# Substitutions in a nanobody against an XRE family regulator

The target is an XRE family transcriptional regulator from Clostridia, possibly a single domain of it.

Target sequence: MKREKLITLRKKSNLTQVQVADMVAINRSHYGFIENGERNPSFEVAHKISDAFGVTIEEAFPEEIFFGNRCYIKKQESA

Starting nanobody: QVQLVESGGGLVQAGGSLRLSCVVSGSTSSRVLMGWYRQAPGKQRELVAAINSLGLTAYVDSVKGRFTISKDNAKKTVYLQMNSLKPEDTADYFCNLRNLRGGPSEVWGQGTQVTVSS

Predicted structure:
Amino acid sequence: MKREKLITLRKKSNLTQVQVADMVAINRSHYGFIENGERNPSFEVAHKISDAFGVTIEEAFPEEIFFGNRCYIKKQESA
Amino acid sequence: QVQLVESGGGLVQAGGSLRLSCVVSGSTSSRVLMGWYRQAPGKQRELVAAINSLGLTAYVDSVKGRFTISKDNAKKTVYLQMNSLKPEDTADYFCNLRNLRGGPSEVWGQGTQVTVSS
Repeated sequence: MKREKLITLRKKSNLTQVQVADMVAINRSHYGFIENGERNPSFEVAHKISDAFGVTIEEAFPEEIFFGNRCYIKKQESA
Repeated sequence: QVQLVESGGGLVQAGGSLRLSCVVSGSTSSRVLMGWYRQAPGKQRELVAAINSLGLTAYVDSVKGRFTISKDNAKKTVYLQMNSLKPEDTADYFCNLRNLRGGPSEVWGQGTQVTVSS
């Protein structure tokens, strides 16, 4: 459920969740909910997060599909 | 091989200002995160401010509204404008570069000392 790619990117950046939220100008708790898998980002927010880490949206959100402004999970859980 | 050289540190009275500079030499990717860190004697090195390749910035809460990180891509220089300095800002300040996709993962400068007297 957690977005492991975001966690990896943030730790490589040595940024806290608060600092990423500040960088992308969203509410501090909003970024945390997205990273923890508790909330799906809009396309705009996902794009801002991807920009913060200098990667494409597909790199930052590899298990997601965006339709309009909504995020859907295309997840397959088996290893 | 990327090298970072800091300058601009010194002694300043509380309430004063300093601007630190970090000159980047060598080739870097366009996907780097640059930052300023500081370390006071006996303490761990902590992030102060960061700026990415798109100019997006982040700060530690204790410096928000007082410090501004910026960059000049033509001069390959990252700046830290420090206003309203406090004695607790006294530290060795280090420039840092993190490559988030490839190449060397992290580079540090040698540091520049900032001392804020009361």

Every structure and outcome here is computed, and none comes from a binding experiment. Numbering is sequential along each chain and follows no antibody convention.

The nanobody starts with all three CDRs engaged. CDR1 lies against target S13 and G54, CDR2 covers the helical residues Q19, M23, D51 and A52, and CDR3 reaches K12, S13, N14, F53, V55 and E59. In the framework, Y37 hydrogen-bonds to target N14, while K64 forms a salt bridge with target D22, close to the like-charged binder D61.

Each mutant is built from and compared with the parent sequence, the best design up to that point. Substitutions always refer to the nanobody.

## R31P/N52R/L56V

R31 in CDR1 hydrogen-bonds to the backbone of target G54. In CDR2, N52 bonds to the backbone of target D51 and A52, and L56 rests against M23 and D51.

Predicted binding is much weaker, and the mutant has no reliable pose. Proline cannot donate a hydrogen bond, arginine may overshoot asparagine's partners, and valine has less reach than leucine; any of these could contribute.

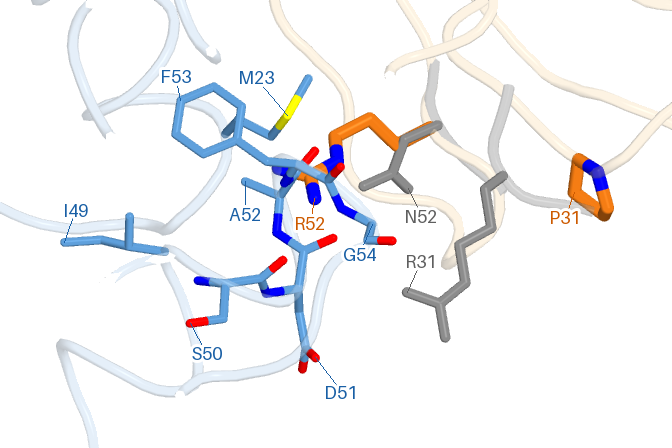
N52R and R31P laid onto the parent's pose near target D51, A52 and G54, with old side chains gray, new ones orange and target residues blue. Each close-up shows one of several predicted models, with close polar atoms joined by dashes; the text follows the consensus of the predictions, so the two can differ.

## L54G/T57R/R98S

In CDR2, L54 leans on target D51 and T57 grazes D22 and M23. R98 in CDR3 lies along target S13 and N14.

Computed binding drops sharply, leaving the pose uncertain. Glycine and serine probably give up useful surface, and any attraction between the new arginine and target D22 does not appear to compensate.

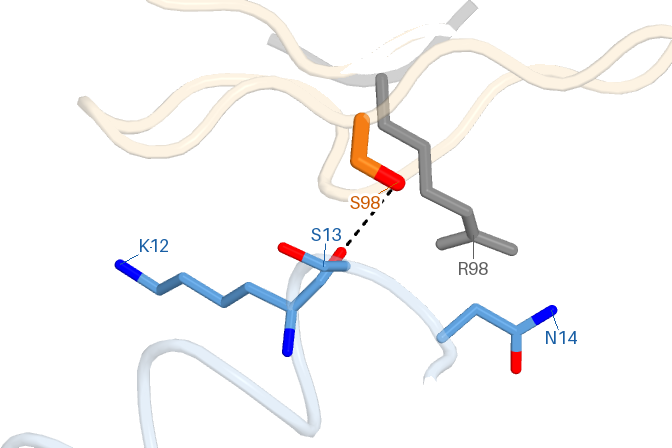
R98S beside target K12, S13 and N14.

## R31K/L56Y

Lysine keeps the charge of R31, which touches target G54, while tyrosine puts a ring where L56 meets target M23 and D51.

The mutant has weaker predicted binding and cannot be placed with confidence. Lysine may not reproduce arginine's hydrogen-bond geometry, or the rigid ring may fit poorly between the target's helices.

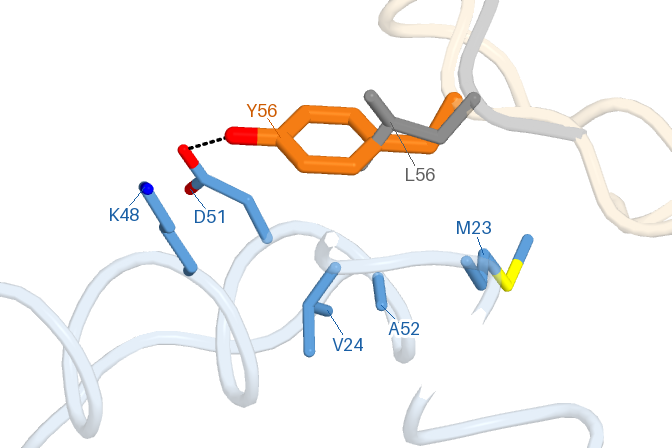
L56Y with target M23, V24, K48, D51 and A52.

## R31H/L33W

Both substitutions bring rings into CDR1, where R31 contacts target G54 and L33 contacts S13.

Computed binding goes down steeply, and no dependable complex emerges. Tryptophan may be too bulky beside target S13, although the shorter histidine could also play a part.

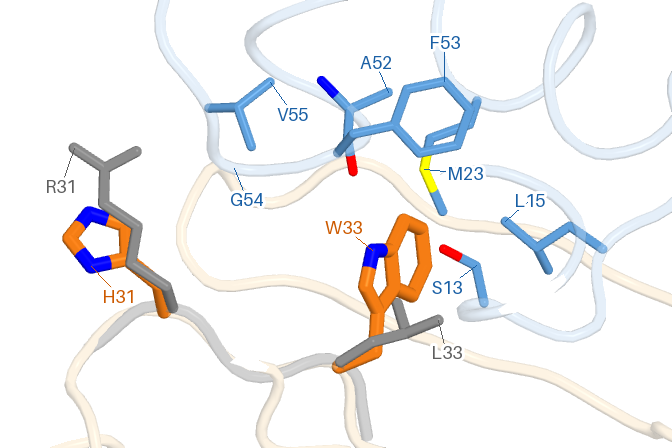
L33W and R31H on the parent's pose, near target S13, L15 and G54.

## L56Y/L100Y

Two leucines become tyrosines: L56, against target M23 and D51, and L100 in CDR3, against target K12, S13 and F53.

The result is far weaker predicted binding, with no trustworthy placement. Tyrosine at 56 has now appeared in two weaker mutants, which casts suspicion on it without separating its effect from its companions'.

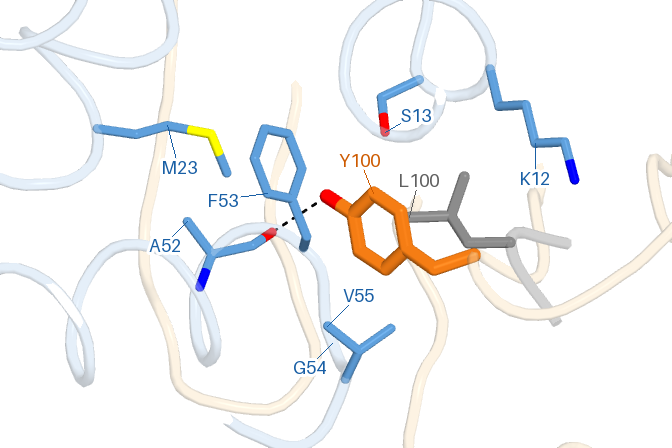
L100Y near target K12, S13 and F53.

## T28I/L54F/L56I

T28 in CDR1 makes no lasting contact. L54 touches target D51, and L56 touches both M23 and D51.

Computed binding goes down, and the binding mode is unresolved. The CDR2 substitutions are the likelier cause: both stay hydrophobic, but a broad ring and a chain that branches next to the backbone present different shapes to the target.

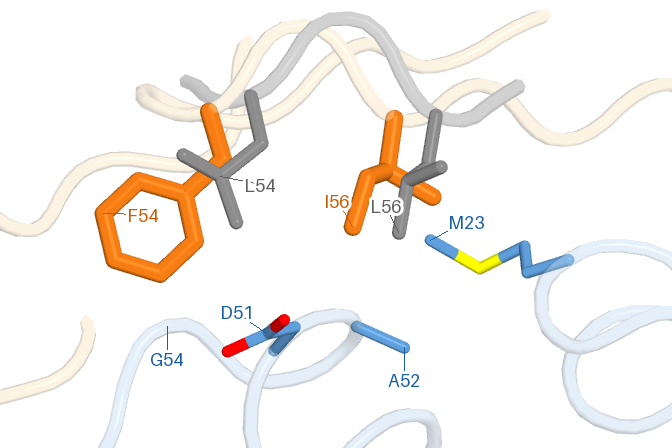
L56I and L54F near target M23, D51 and A52.

## L100Q/R101K

In CDR3, L100 sits against target K12, S13 and F53. R101 lies on target V55 and forms a salt bridge with E59.

Predicted binding is much weaker, without a credible pose. Lysine preserves the charge, so a plausible cost is placing polar glutamine beside target F53, though lysine may also cover V55 less well.

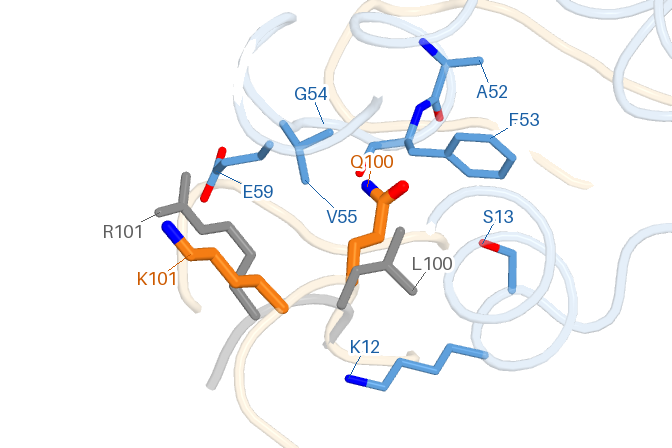
L100Q and R101K on the parent's pose, near target F53, V55 and E59.

## A50L/N52T/L100F

A50 in CDR2 only brushes target L15 and M23. N52 bonds to the backbone of target D51 and A52, and L100 meets K12, S13 and F53.

This mutant's computed binding is weaker and its orientation uncertain. Threonine may be too short to replace asparagine's hydrogen bonds, and the other two side chains may crowd their sites.

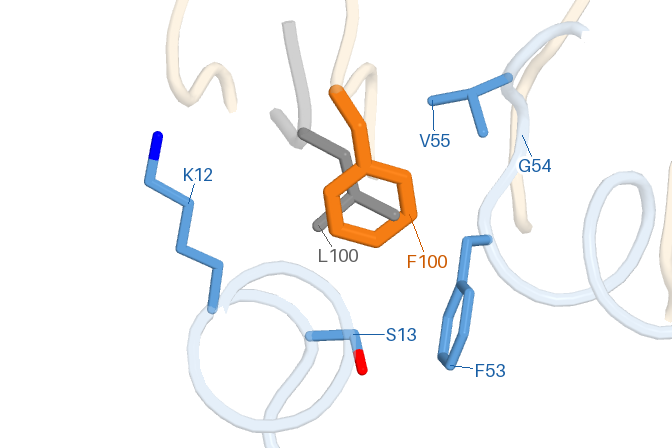
L100F beside target K12, S13 and F53.

## R31Y/L56M/R101F

Two arginines become aromatic: R31, bonded to target G54, and R101, which contacts V55 and E59. Methionine replaces L56 against target M23 and D51.

Predicted binding is stronger, and this mutant becomes the parent sequence. M56 keeps leucine's partners and adds target V24 and A52, suggesting that a flexible, unbranched chain settles further into this largely nonpolar patch. F101 retains target V55 but loses the salt bridge, and Y31 has no persistent contact. The gain belongs to the combination, which shows that neither arginine is indispensable.

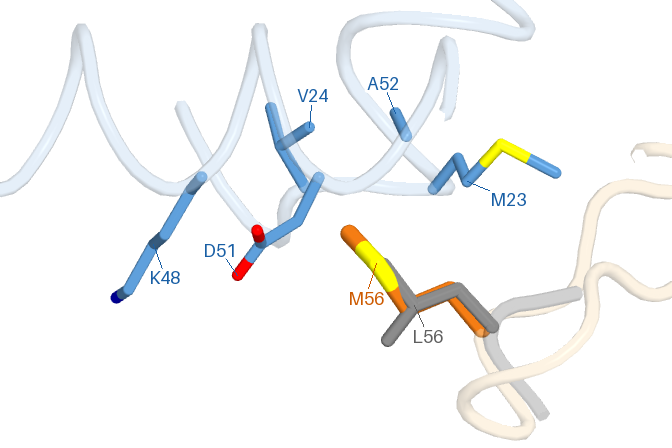
L56M among target M23, V24, K48, D51 and A52.

## A50G/L100M

A50 lightly touches target L15, while L100 is still against target K12, S13 and F53.

Computed binding falls a long way, and the model finds no convincing pose. Glycine may loosen the strand leading into CDR2, or methionine may fit this site less well than leucine.

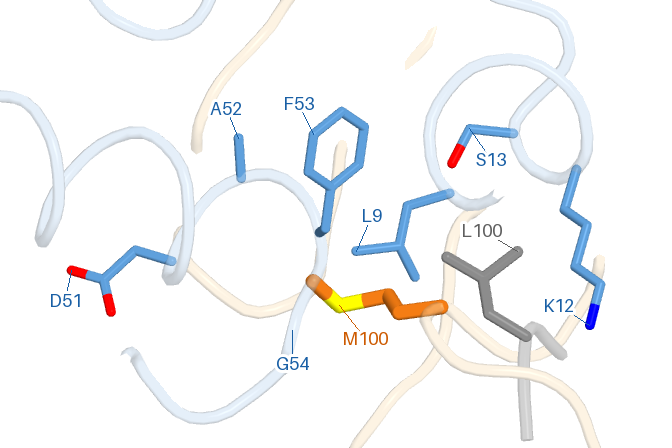
L100M on the parent's pose, near target L9, K12, S13 and F53.

## T28I/S29G

Two small polar residues in CDR1, neither in regular contact with the target, become isoleucine and glycine.

Computed binding goes up, and both substitutions are carried forward. The new residues also stay clear of the target, so contacts do not explain the gain. An effect on loop shape is possible.

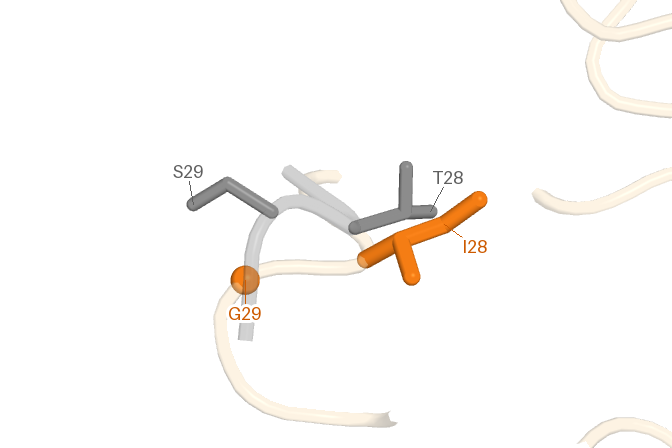
T28I and S29G, with no target residue close enough to draw.

## S53E/G102N/G103L

S53 in CDR2 gains a negative charge, and two CDR3 glycines gain side chains. None of the original residues touches the target consistently.

With stronger predicted binding, this mutant becomes the parent sequence. The new residues make no lasting contacts either, but their neighbors shift: Y31 now meets target G54, F101 reaches L9, and L100 largely withdraws from K12, S13 and F53. Replacing the glycines may favor a CDR3 shape that seats F101 better, although S53E could also contribute.

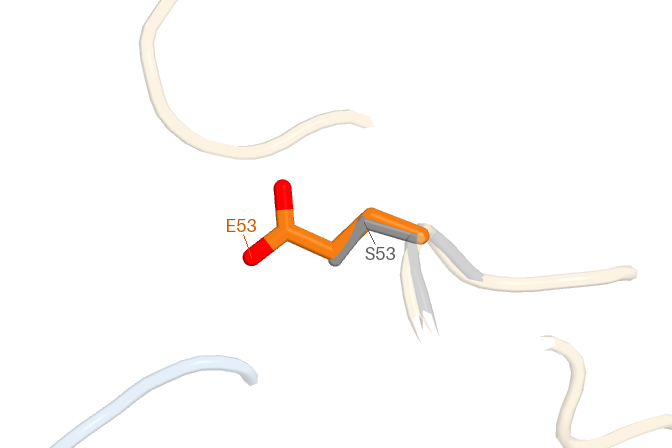
S53E, with no target residue near enough to be shown.

## L33I/M56G/R98N

In the parent sequence, L33 contacts target S13 and L15, M56 covers M23, V24, D51 and A52, and R98 lies along S13 and N14.

Predicted binding is far weaker. I33 only skims target S13 and A52, binder G56 hardly reaches M23, and N98 bonds to the backbone of K12. L100 returns to target K12 and F53, but N52 loses its bond to D51, and D61 moves away from both D22 and a salt bridge with R28. The new contacts probably cannot repay the lost hydrophobic packing.

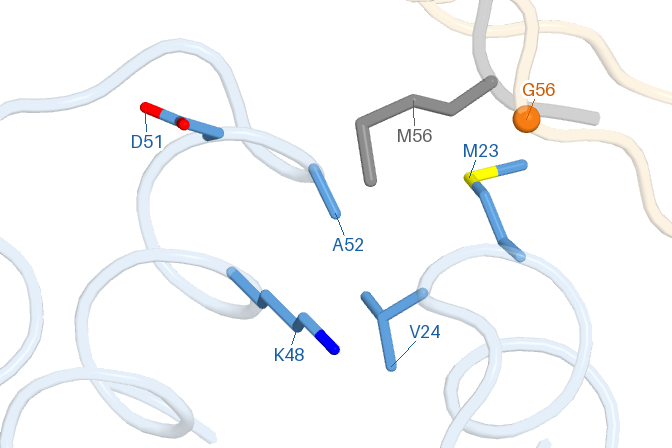
M56G facing target M23, V24, D51 and A52.

## N52V/L54V/A58V

Three CDR2 residues become valine. N52 touches target M23 and bonds to the backbone of D51 and A52, L54 rests on D51, and A58 meets Q19.

Computed binding goes down heavily, with no well-defined complex. Valine's side chain cannot hydrogen-bond, making position 52 a likely source of the loss, though the other size changes may matter too.

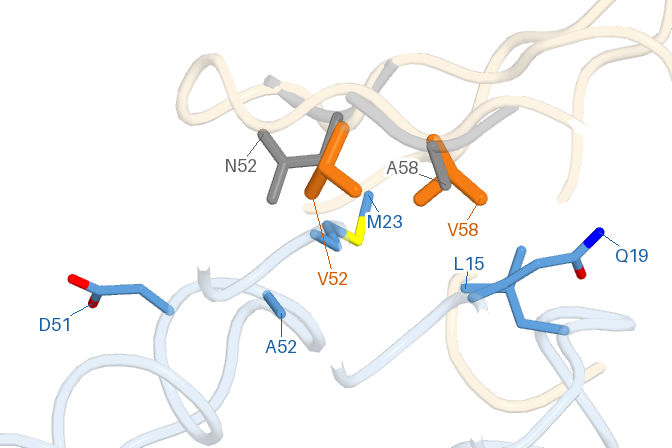
A58V and N52V on the parent's pose, near target Q19, M23, D51 and A52.

## Y31F/N52Q/Y59L

Y31, against target F53 and G54, loses its hydroxyl. N52, bonded to target D51 and A52, grows by one methylene, and binder Y59, which grazes Q19, loses its ring.

The mutant has much weaker predicted binding and an unreliable pose. Glutamine keeps the amide but may hold it at the wrong distance from the target backbone. Neither tyrosine substitution can be ruled out.

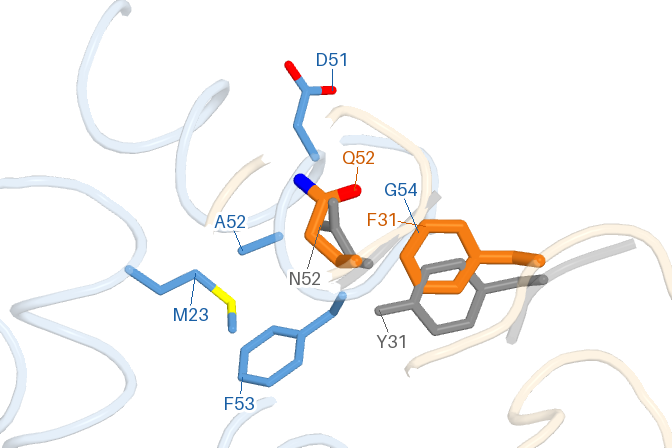
Y31F and N52Q near target M23, D51, A52, F53 and G54.

## L100Y/F101N

L100 now only brushes target L9, K12, S13 and F53, whereas F101 sits against L9 and V55.

Computed binding goes down. Y100 contacts target K12, S13 and F53 and hydrogen-bonds to S13, but N101 makes no stable contact. L33 also loses target L15, and R98 loses N14. Covering the hydrophobic L9/V55 patch seems worth more than the tyrosine adds, though the ring may itself disturb its neighbors.

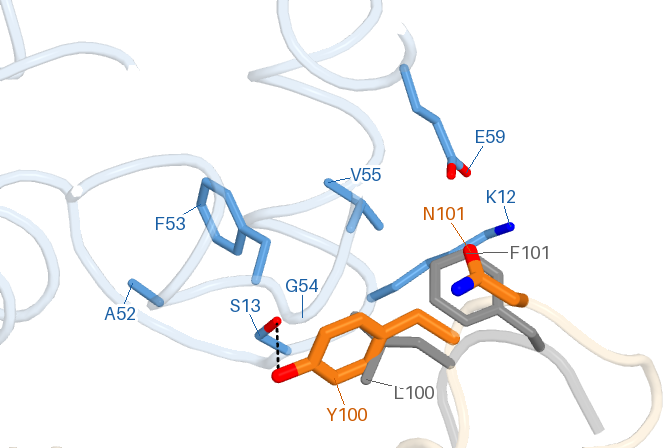
L100Y and F101N near target K12, S13, F53 and V55.

## L33P/T57A/L100I

L33 lies against target S13 and L15. T57 has only slight contact with target D22 and M23, as does L100 with L9, K12, S13 and F53.

Predicted binding is much weaker, and the pose is again uncertain. Proline is a reasonable suspect because it shortens the side chain and constrains the backbone, but its effect is not isolated.

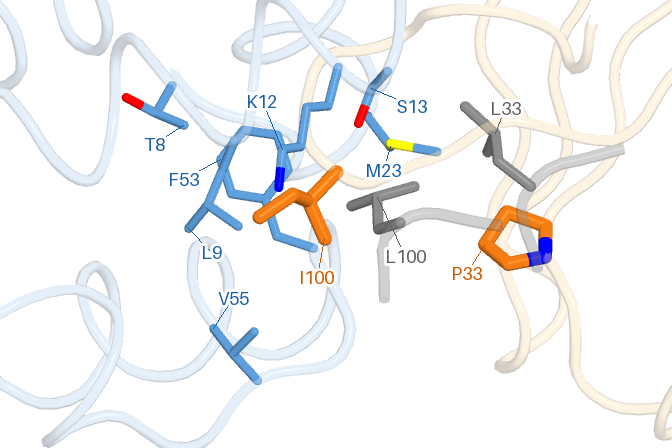
L100I and L33P on the parent's pose, near target L9, K12, S13 and F53.

## What this target wants from a binder

The best design carries T28I/S29G/R31Y/S53E/L56M/R101F/G102N/G103L. Its modelled interface is confident, and its predicted binding is much stronger than the starting design's.

Final sequence: QVQLVESGGGLVQAGGSLRLSCVVSGSIGSYVLMGWYRQAPGKQRELVAAINELGMTAYVDSVKGRFTISKDNAKKTVYLQMNSLKPEDTADYFCNLRNLFNLPSEVWGQGTQVTVSS

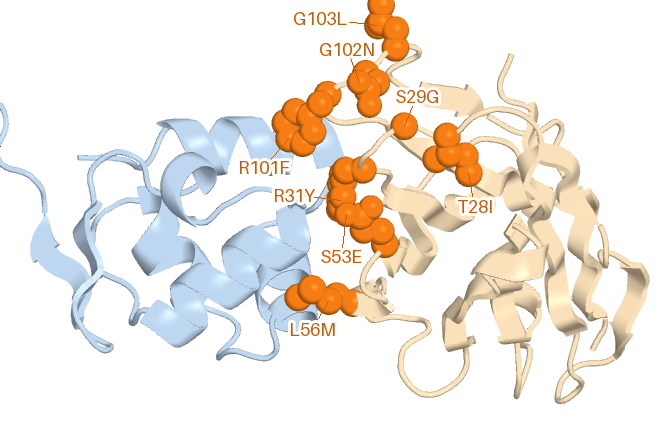
The final complex, with the target pale blue, the nanobody pale orange and substituted side chains as orange spheres.

The predictions favor hydrophobic side chains on two patches: flexible M56 against target M23, V24, D51 and A52, and aromatic F101 against L9 and V55. Y31 covers target F53 and G54, and L33 covers S13 and L15.

They also favor keeping the short amide of N52, which bonds to the target backbone at D51 and A52. Around these, L54 meets target D51, small A58 meets Q19, and long R98 lies along S13 and N14. The framework adds Y37's hydrogen bond to target N14 and salt bridges from K64 to D22 and D61 to R28, each beside a like-charge pairing.

The predictions argue against replacing N52 or L33, putting glycine, tyrosine, valine or isoleucine at 56, or placing a small polar residue at 101. Every mutant that alters L100 also has weaker computed binding, even once its contacts have faded. Because substitutions always come in groups, these preferences remain inferences. Loop positions away from the target deserve attention too, since two of the predicted gains arise there.